A phenylalanine in the C-terminal loop is the landmark of this site on the target, a ChrR-like cupin domain-containing protein from Pseudomonadota. The surface around it mixes hydrophobic side chains with acidic loop residues.

Target sequence: MERIFRAYEELEFAPLAEGSPVQASLLWGNPETGPAAVFVKFPEGFVEPFHSHSSTYHAVVIRGSFSSKTPDDESSGHDVYGPGSTIVQPGGQIHAELNASDGEAVALVVFDGPVDFVPAD

Starting nanobody (VHH): EVQLVESGGGLVQPGGSLTLSCAASGFTSDFAQDAWYRQAPGKKRELVAAINRGGLTIYMDSVKGRFTISRDNAKNSVYLQMNSLRAEDTAVYYCARITVLGGDYLSWGQGTLVTVSS

Predicted starting complex, target first:
Amino acid sequence: MERIFRAYEELEFAPLAEGSPVQASLLWGNPETGPAAVFVKFPEGFVEPFHSHSSTYHAVVIRGSFSSKTPDDESSGHDVYGPGSTIVQPGGQIHAELNASDGEAVALVVFDGPVDFVPAD
Amino acid sequence: EVQLVESGGGLVQPGGSLTLSCAASGFTSDFAQDAWYRQAPGKKRELVAAINRGGLTIYMDSVKGRFTISRDNAKNSVYLQMNSLRAEDTAVYYCARITVLGGDYLSWGQGTLVTVSS
């Protein structure tokens, strides 16, 4: 492992797949096996479907702002979290994050294990 | 663009087995996961099983121990081995690819019919 300095502007964001509105830049690790730290960029207006992950993640908001919804709380999604805000999302808990800013929003997301996506019923 | 083509569906007796295959083309993402869904007549489409590219699997409770999802990265293919089939497993089975971050559905197959009947 070598010492690496990168300015934010040097991060290489790429769409998760052709046509995906969500972009990512891997900081370290391997999302297939975990653990992994990934910068995640949501375009303006993006709203996640309700889901869970098998692994717990810790995140910090880097740019823009996010809100978070849970299916059991119809009033959720009102609080807005800007840069420096932190999130702990336990594995198995259903949630949906959304971009609450005018423009792109970015968070650094650190999964403690493999990254998957478990759609919620 | 990612295209998914299911095959392997058919008519089978209760207790029988089938292997479903999903051949993908044009796919190149490390952040994708593959899944099998099914939809029985008059019911909502439901997740049956999923696998990320590292081999982590998820199964719905009613198929655990009977179904096995697997992948072959060299062939860009995903499989569902279905054993001990029951009438309740009758459905159209769909292969899907979804991003593991943000949950965007990248592609769906056209479906393959599995009928479990005496």

All structures and outcomes here are model predictions, and none has been checked by experiment. Numbering runs sequentially along each chain, with no antibody scheme. Residues belong to the binder unless identified as the target's. Each step was compared with the parent sequence, meaning the best design up to that point.

## Step 1: L56S, I58L

In CDR2, L56 lay against target P114 and D116, and I58 against target D116 and V118. The predicted effect was inconsequential, and the parent sequence stayed. S56 made no lasting contact and L58 kept only target V118, suggesting that the lost packing contributed little.

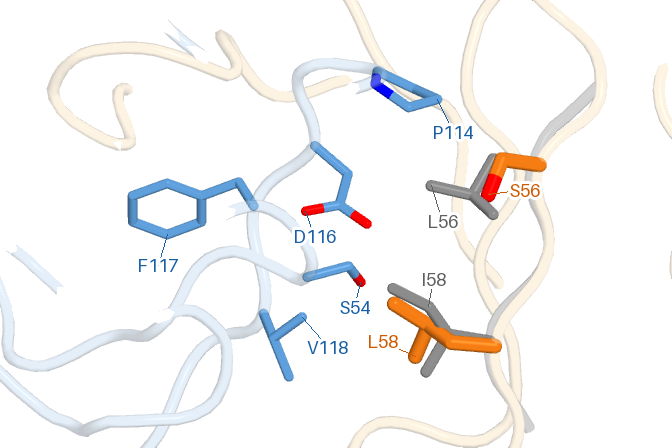
L56S and I58L near target P114, D116 and V118, with old side chains gray, new ones orange and target residues blue. Dashes in these pictures mark polar contacts in a single prediction; only those that persist from model to model count as bonds in the text.

## Step 2: S29Y, N52Y, L106F

S29 in CDR1 hydrogen-bonded to the backbone of target L16, and N52 in CDR2 to that of target E32 and V115. L106 in CDR3 touched target A17. Once all three became aromatic, the modelled interaction was severely undermined. No reliable pose emerged. Rings may not fit where small polar groups reached the backbone, but no substitution was tested alone.

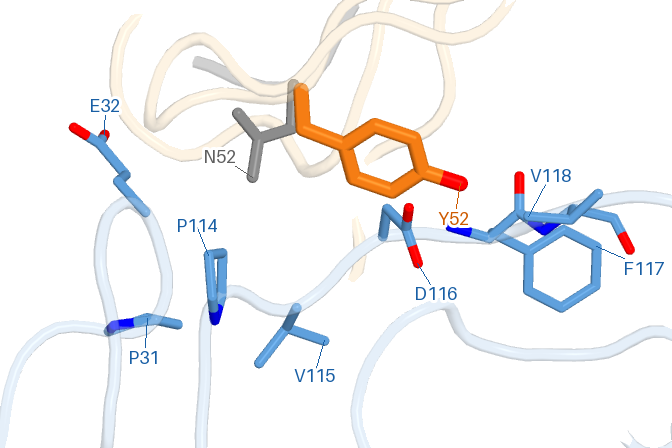
N52Y overlaid on the parent pose, near target E32 and V115.

## Step 3: L56N, G103F, D104H

L56 contacted target P114 and D116. In CDR3, G103 grazed target P49 and F117, while D104 rested on target P21. The computed verdict was unfavorable, and the binder could not be placed with confidence. Since position 56 had accepted serine, the CDR3 changes seemed the likelier cause.

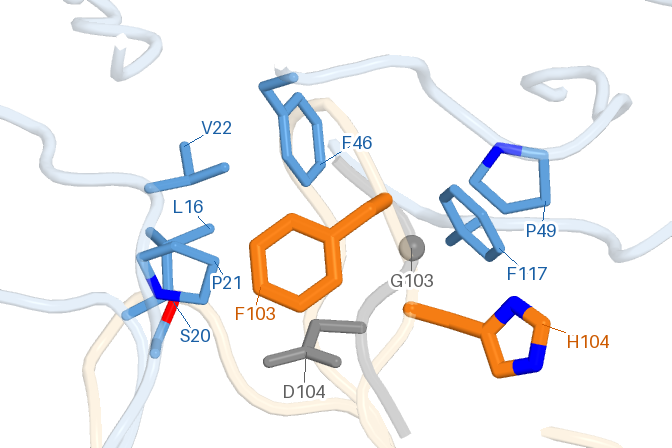
G103F and D104H near target P21, P49 and F117.

## Step 4: N52S, G54A, T99S

N52 bonded to the target backbone, nearby G54 brushed target E32, and T99 in CDR3 leaned on target L16. The predicted binding outlook was negative. The pose was uncertain, so it is only a guess that the shorter serines fell out of reach of their partners.

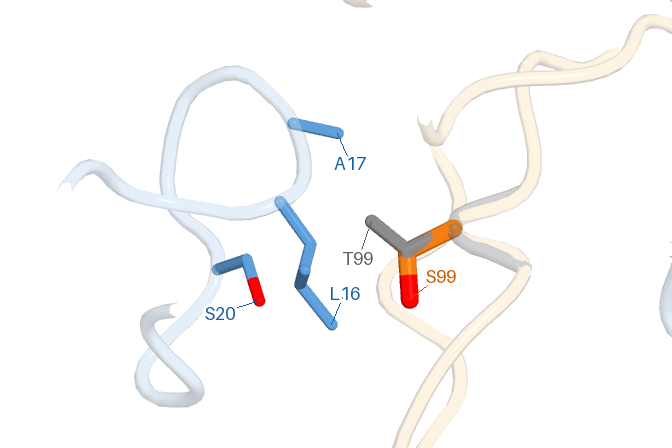
T99S near target L16, A17 and S20.

## Step 5: I58L, I98A, L106G

I58 met target D116 and V118, while CDR3 residues I98 and L106 met target F117 and A17, respectively. Set against the parent sequence, the variant's predicted binding was far inferior, with no dependable pose. I58L had been tolerated in step 1, which pointed toward the loss of hydrophobic bulk in CDR3.

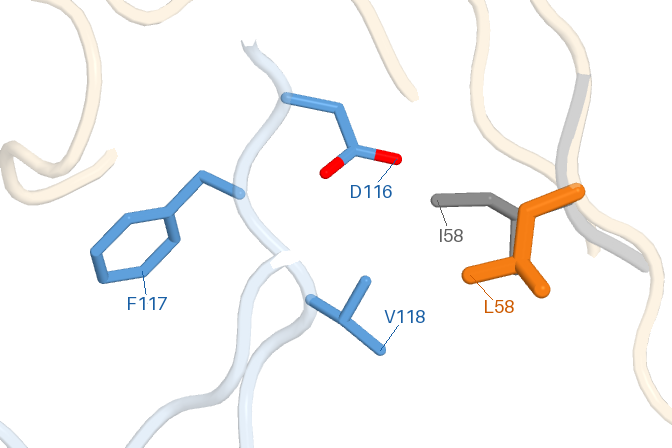
I58L overlaid on the parent pose, near target D116, F117 and V118.

## Step 6: D30P

D30 in CDR1 held its negative charge close to target E32. On this prediction, proline would make binding stronger, and the variant became the parent sequence. P30 packed against target E32, and G102 gained a backbone hydrogen bond to target E48. Removing the repulsion between two acids was the simplest explanation.

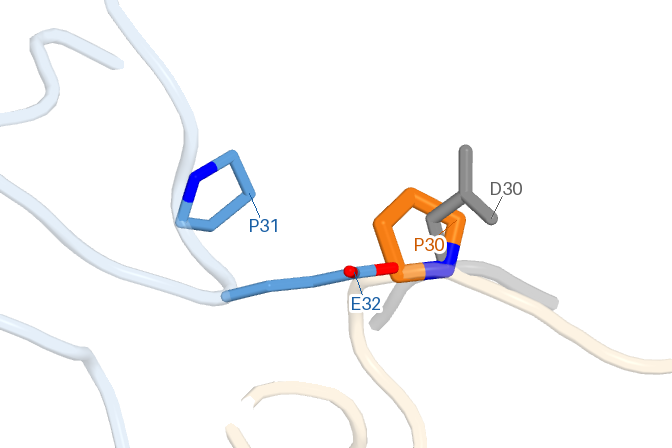
D30P beside target P31 and E32.

## Step 7: T99M, L106V

T99 touched target L16, whereas L106 had no steady partner in this parent. The pair was predicted to be beneficial, and both were carried forward. M99 reached target L16 and A17, while V106 only skimmed target A17 and S20. Framework L47 picked up target P119, and the G102 hydrogen bond disappeared. Methionine's longer, nonpolar side chain plausibly covered the patch better, though its contribution was not isolated.

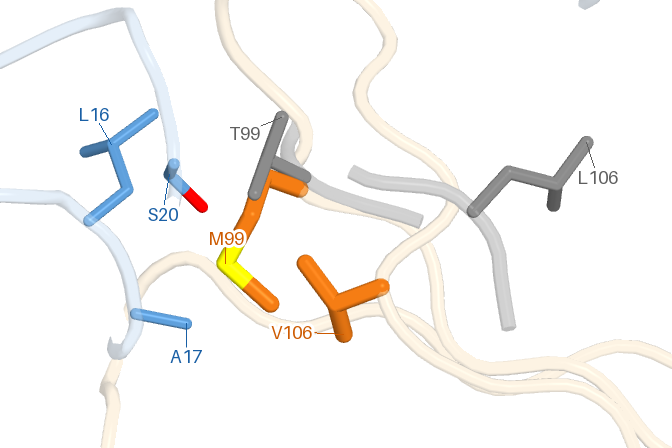
T99M and L106V near target L16, A17 and S20.

## Step 8: A32L

A32 in CDR1 had no persistent target contact. With leucine there, the modelled interaction was undermined, so alanine stayed. L32 found no partner either, and D104 lost its hydrogen bond and packing with target S20. The added bulk may have acted indirectly by shifting the loops.

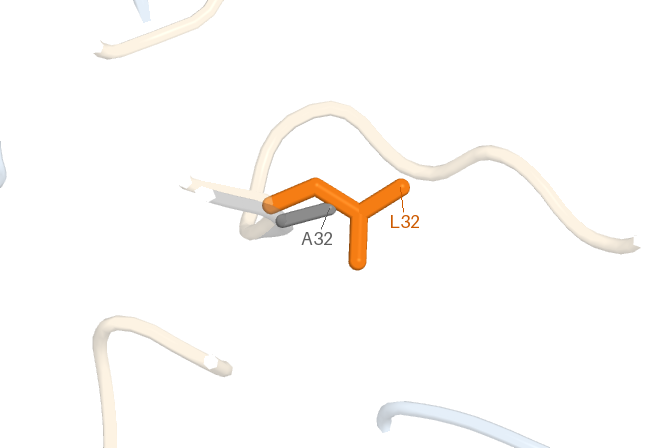
A32L, with no target residue close enough to draw.

## Step 9: F27M, P30Q, Y105I

F27 in CDR1 had no steady target partner, P30 lay on target P31 and E32, and Y105 in CDR3 brushed target F117 and P119. The computed verdict was favorable, and all three entered the parent sequence. Q30 kept proline's partners, M27 and I105 made no stable target contact, and D104 stopped packing against target S20. These contacts did not explain the gain.

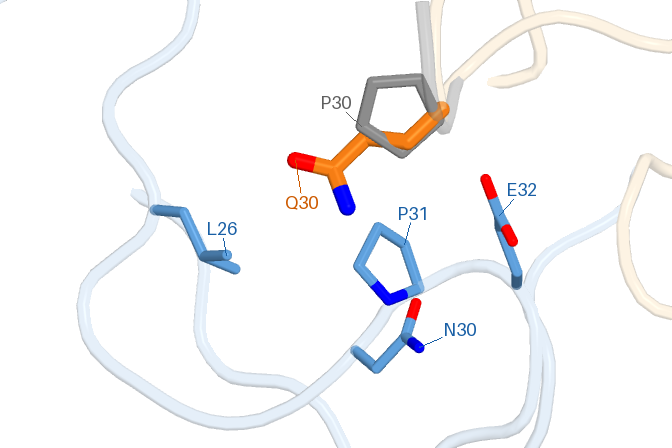
P30Q near target N30, P31 and E32.

## Step 10: L101R

L101 in CDR3 nestled among target L16, V40 and F111. The predicted outlook for arginine was strongly negative. No trustworthy pose was found, probably because this hydrophobic pocket could not accommodate a long, charged side chain.

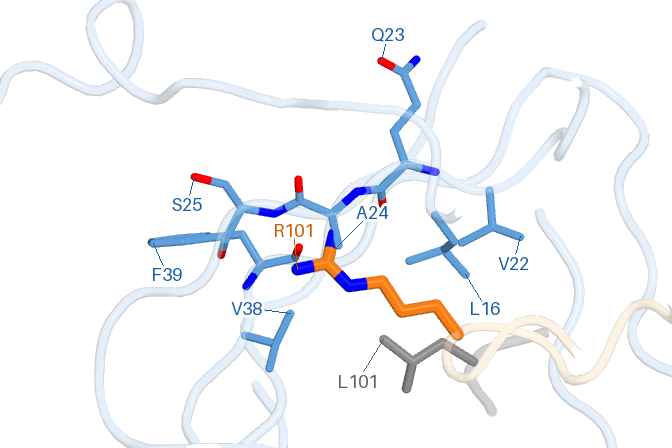
L101R overlaid on the parent pose, near target L16, V22, A24 and V38.

## Step 11: I58Y

I58 rested on target D116 and V118. In predicted binding, the variant was essentially indistinguishable from the parent sequence, which was retained. Y58 touched only target V118, as leucine had, again suggesting a permissive position.

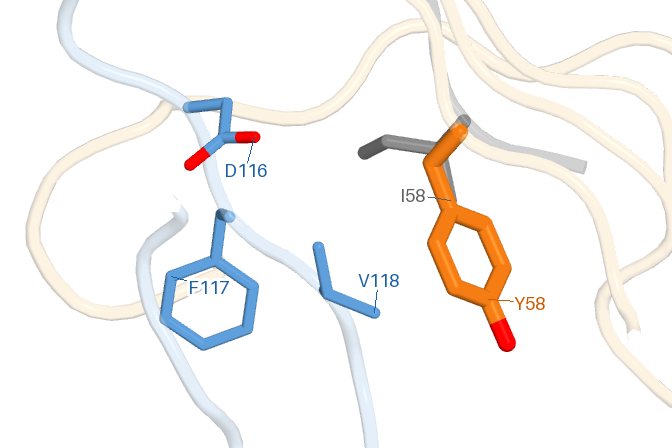
I58Y near target D116, F117 and V118.

## Step 12: Q30P

Q30 contacted target P31 and E32. On this prediction, restoring proline would leave binding about the same, so glutamine stayed. P30 touched only target E32. Either uncharged residue apparently sufficed, implying that the gain in step 9 owed more to F27M, Y105I or both.

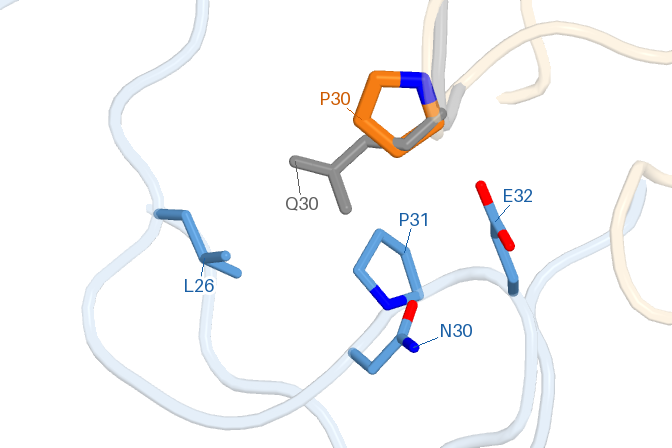
Q30P near target N30, P31 and E32.

## Step 13: Q30Y, Q33V, G103W

Q30 lay on target P31 and E32. Q33 in CDR1 packed against target F117 and hydrogen-bonded to its backbone, while G103 grazed the same residue. The combination was predicted to be highly detrimental, and its pose was unresolved. Valine cannot make glutamine's side-chain hydrogen bond, and the two large rings may have added crowding.

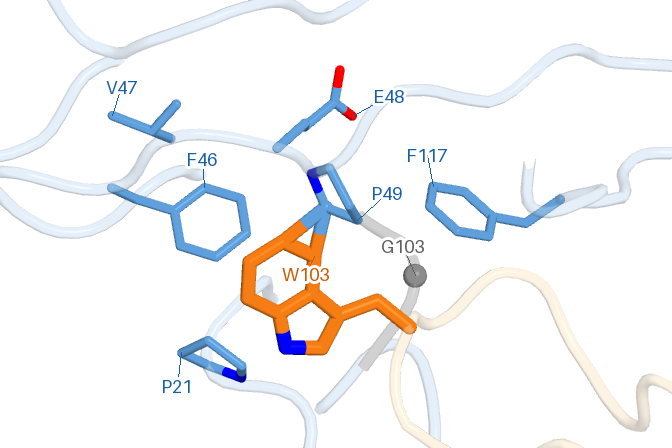
G103W near target F46, P49 and F117.

## Step 14: Q30K, Q33Y

These substitutions replaced the same two glutamines, one facing target P31 and E32, the other target F117. Once they were made, the computed interaction was greatly weakened, leaving no reliable pose. Lysine might be expected to suit the nearby acid, so suspicion fell on the loss of Q33, shared with step 13 but never tested alone.

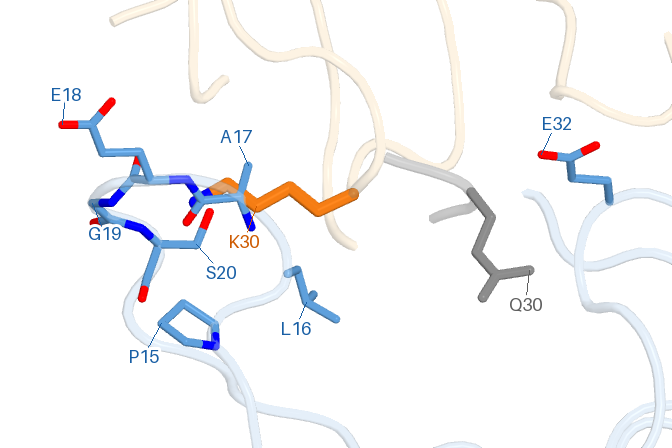
Q30K overlaid on the parent pose, near target L16, E18 and E32.

## Step 15: L101D

L101 occupied the pocket lined by target L16, V40 and F111. For aspartate, the predicted verdict was very unfavorable, and the binder had no convincing placement. Burying a carboxylate means stripping away its water. Together with the arginine result, this suggested that the pocket rejects charge of either sign.

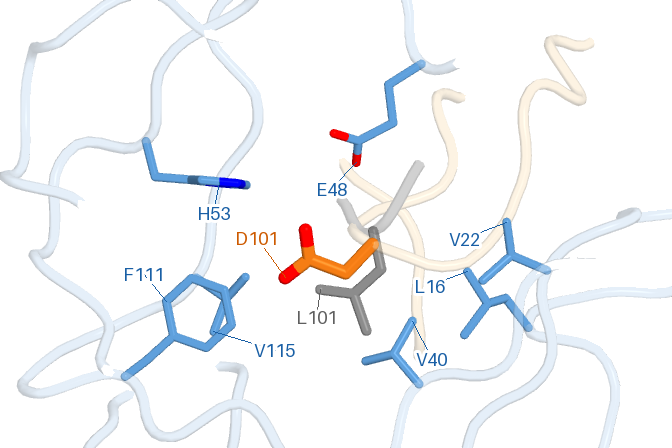
L101D overlaid on the parent pose, near target L16, V40 and F111.

## Step 16: L101V, G102S, D104A

L101 filled its pocket, the G102 backbone again bonded to target E48 in this parent, and D104 touched target P21. The modelled binding outlook was sharply negative. V101 kept target L16 and V40 but missed F111. S102 traded the hydrogen bond for contact with target V22, A104 had no partner, and S29 lost its bond to target L16. New packing by Q33 and V106 apparently could not offset these combined losses.

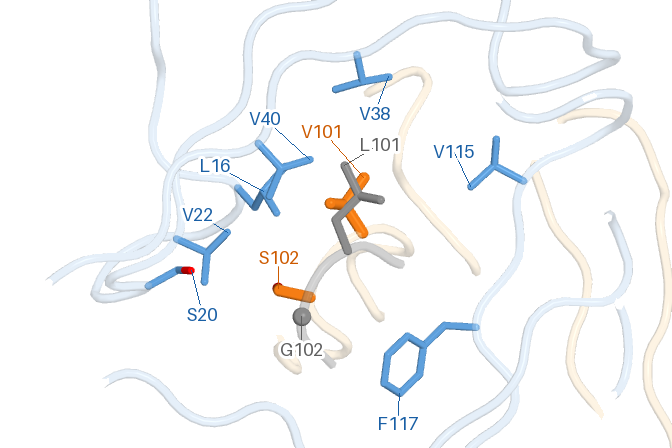
L101V and G102S near target L16, V22 and V40.

## Step 17: F31I

F31 in CDR1 spread its ring across target L16, A24, P31 and V38. Compared with the parent sequence, predicted binding was far inferior. I31 retained only target L16 and P31. Framework E1 also lost its backbone bond to target E18, and Q30 came off target P31. Isoleucine was probably too short to reach the target's strand residues A24 and V38, despite being hydrophobic.

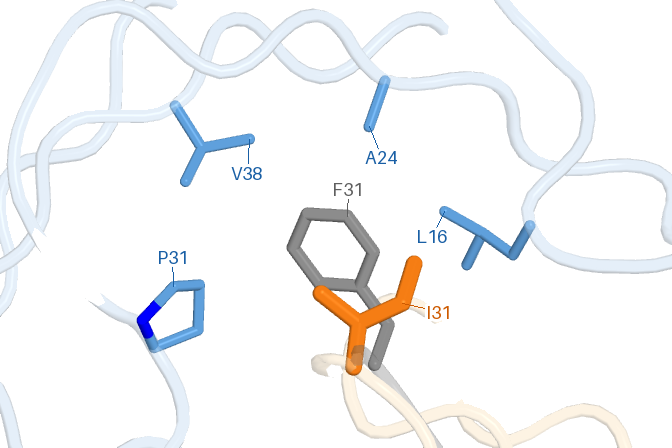
F31I among target L16, A24, P31 and V38.

## Step 18: M99L, V100I, G103Y

In CDR3, M99 covered target L16 and A17, V100 met target V115 and D116, and G103 lightly touched target F117. On this prediction, the three substitutions would make binding much weaker. Yet L99 kept its partners, I100 added target F117, Y103 lay on target P49 and F117, and Q33 gained target D116. Only the contact between D104 and target P21 was lost. The contacts explained this poorly, though strain in a crowded loop was possible.

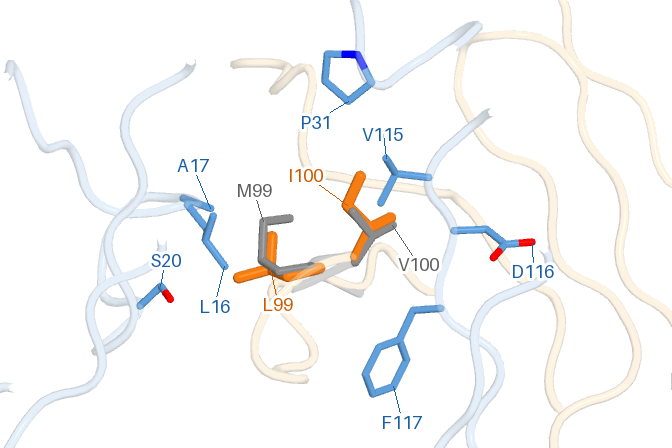
M99L and V100I near target L16, A17, V115, D116 and F117.

## Step 19: G102V

G102 hydrogen-bonded through its backbone to target E48. Valine was predicted to be severely detrimental. V102 reached target V22, F42 and F46, and V106 gained target A17, but the bond to target E48 vanished. S29 also lost its bond to target L16, and D104 left target P21. Since the serine variant shed the same hydrogen bonds, glycine may allow a loop shape that side chains disturb.

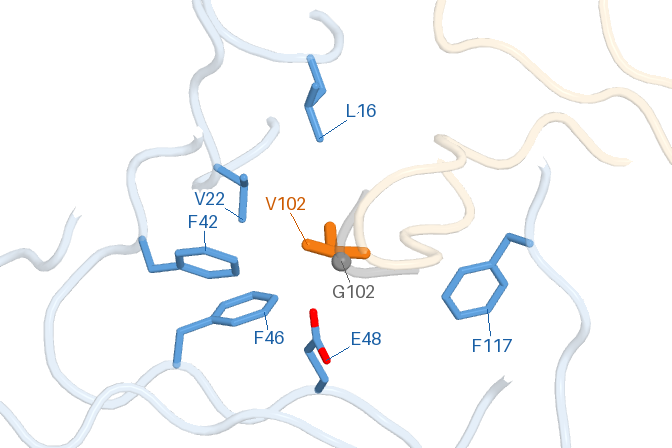
G102V near target V22, F42, F46 and E48.

## The resulting design and what the target favors

The best design came from step 9 and was predicted to bind far better than the start. It carried F27M, D30Q, T99M, Y105I and L106V.

Final sequence: EVQLVESGGGLVQPGGSLTLSCAASGMTSQFAQDAWYRQAPGKKRELVAAINRGGLTIYMDSVKGRFTISRDNAKNSVYLQMNSLRAEDTAVYYCARIMVLGGDIVSWGQGTLVTVSS

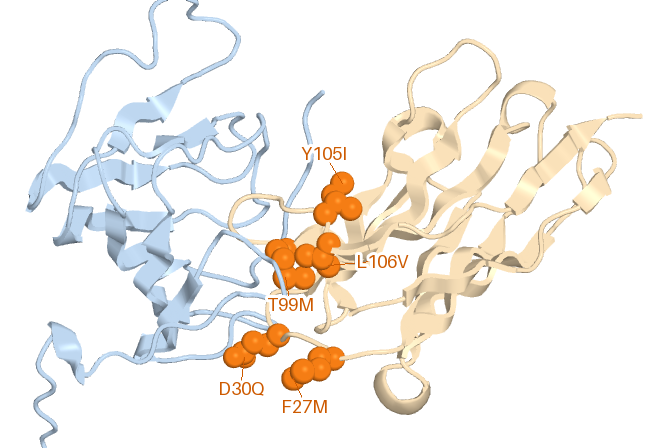
The final complex, with the target pale blue, the binder pale orange and side chains that differ from the start as orange spheres.

The predictions favor two well-fitted hydrophobic anchors around target L16: an aromatic ring at binder position 31 that reaches target A24 and V38, and leucine at 101 against target V40 and F111. They also favor glycine at 102, with its backbone bonded to target E48, a small residue at 32, and an uncharged glutamine or proline at 30.

Evidence from combined substitutions is less certain. It supports methionine at 99, hydrophobic bulk at 98, glycine at 103, and polar S29, Q33 and N52 for hydrogen bonds to the target backbone. Position 58, and probably 56, leaves room for variation.

The models argue against an acid beside target E32, any charge at 101, shortened anchors and added bulk at the CDR3 glycines. Extra hydrophobic contacts did not improve predicted binding in the variants that enlarged those glycines, so preserving that loop's fit appears to matter more than covering more surface.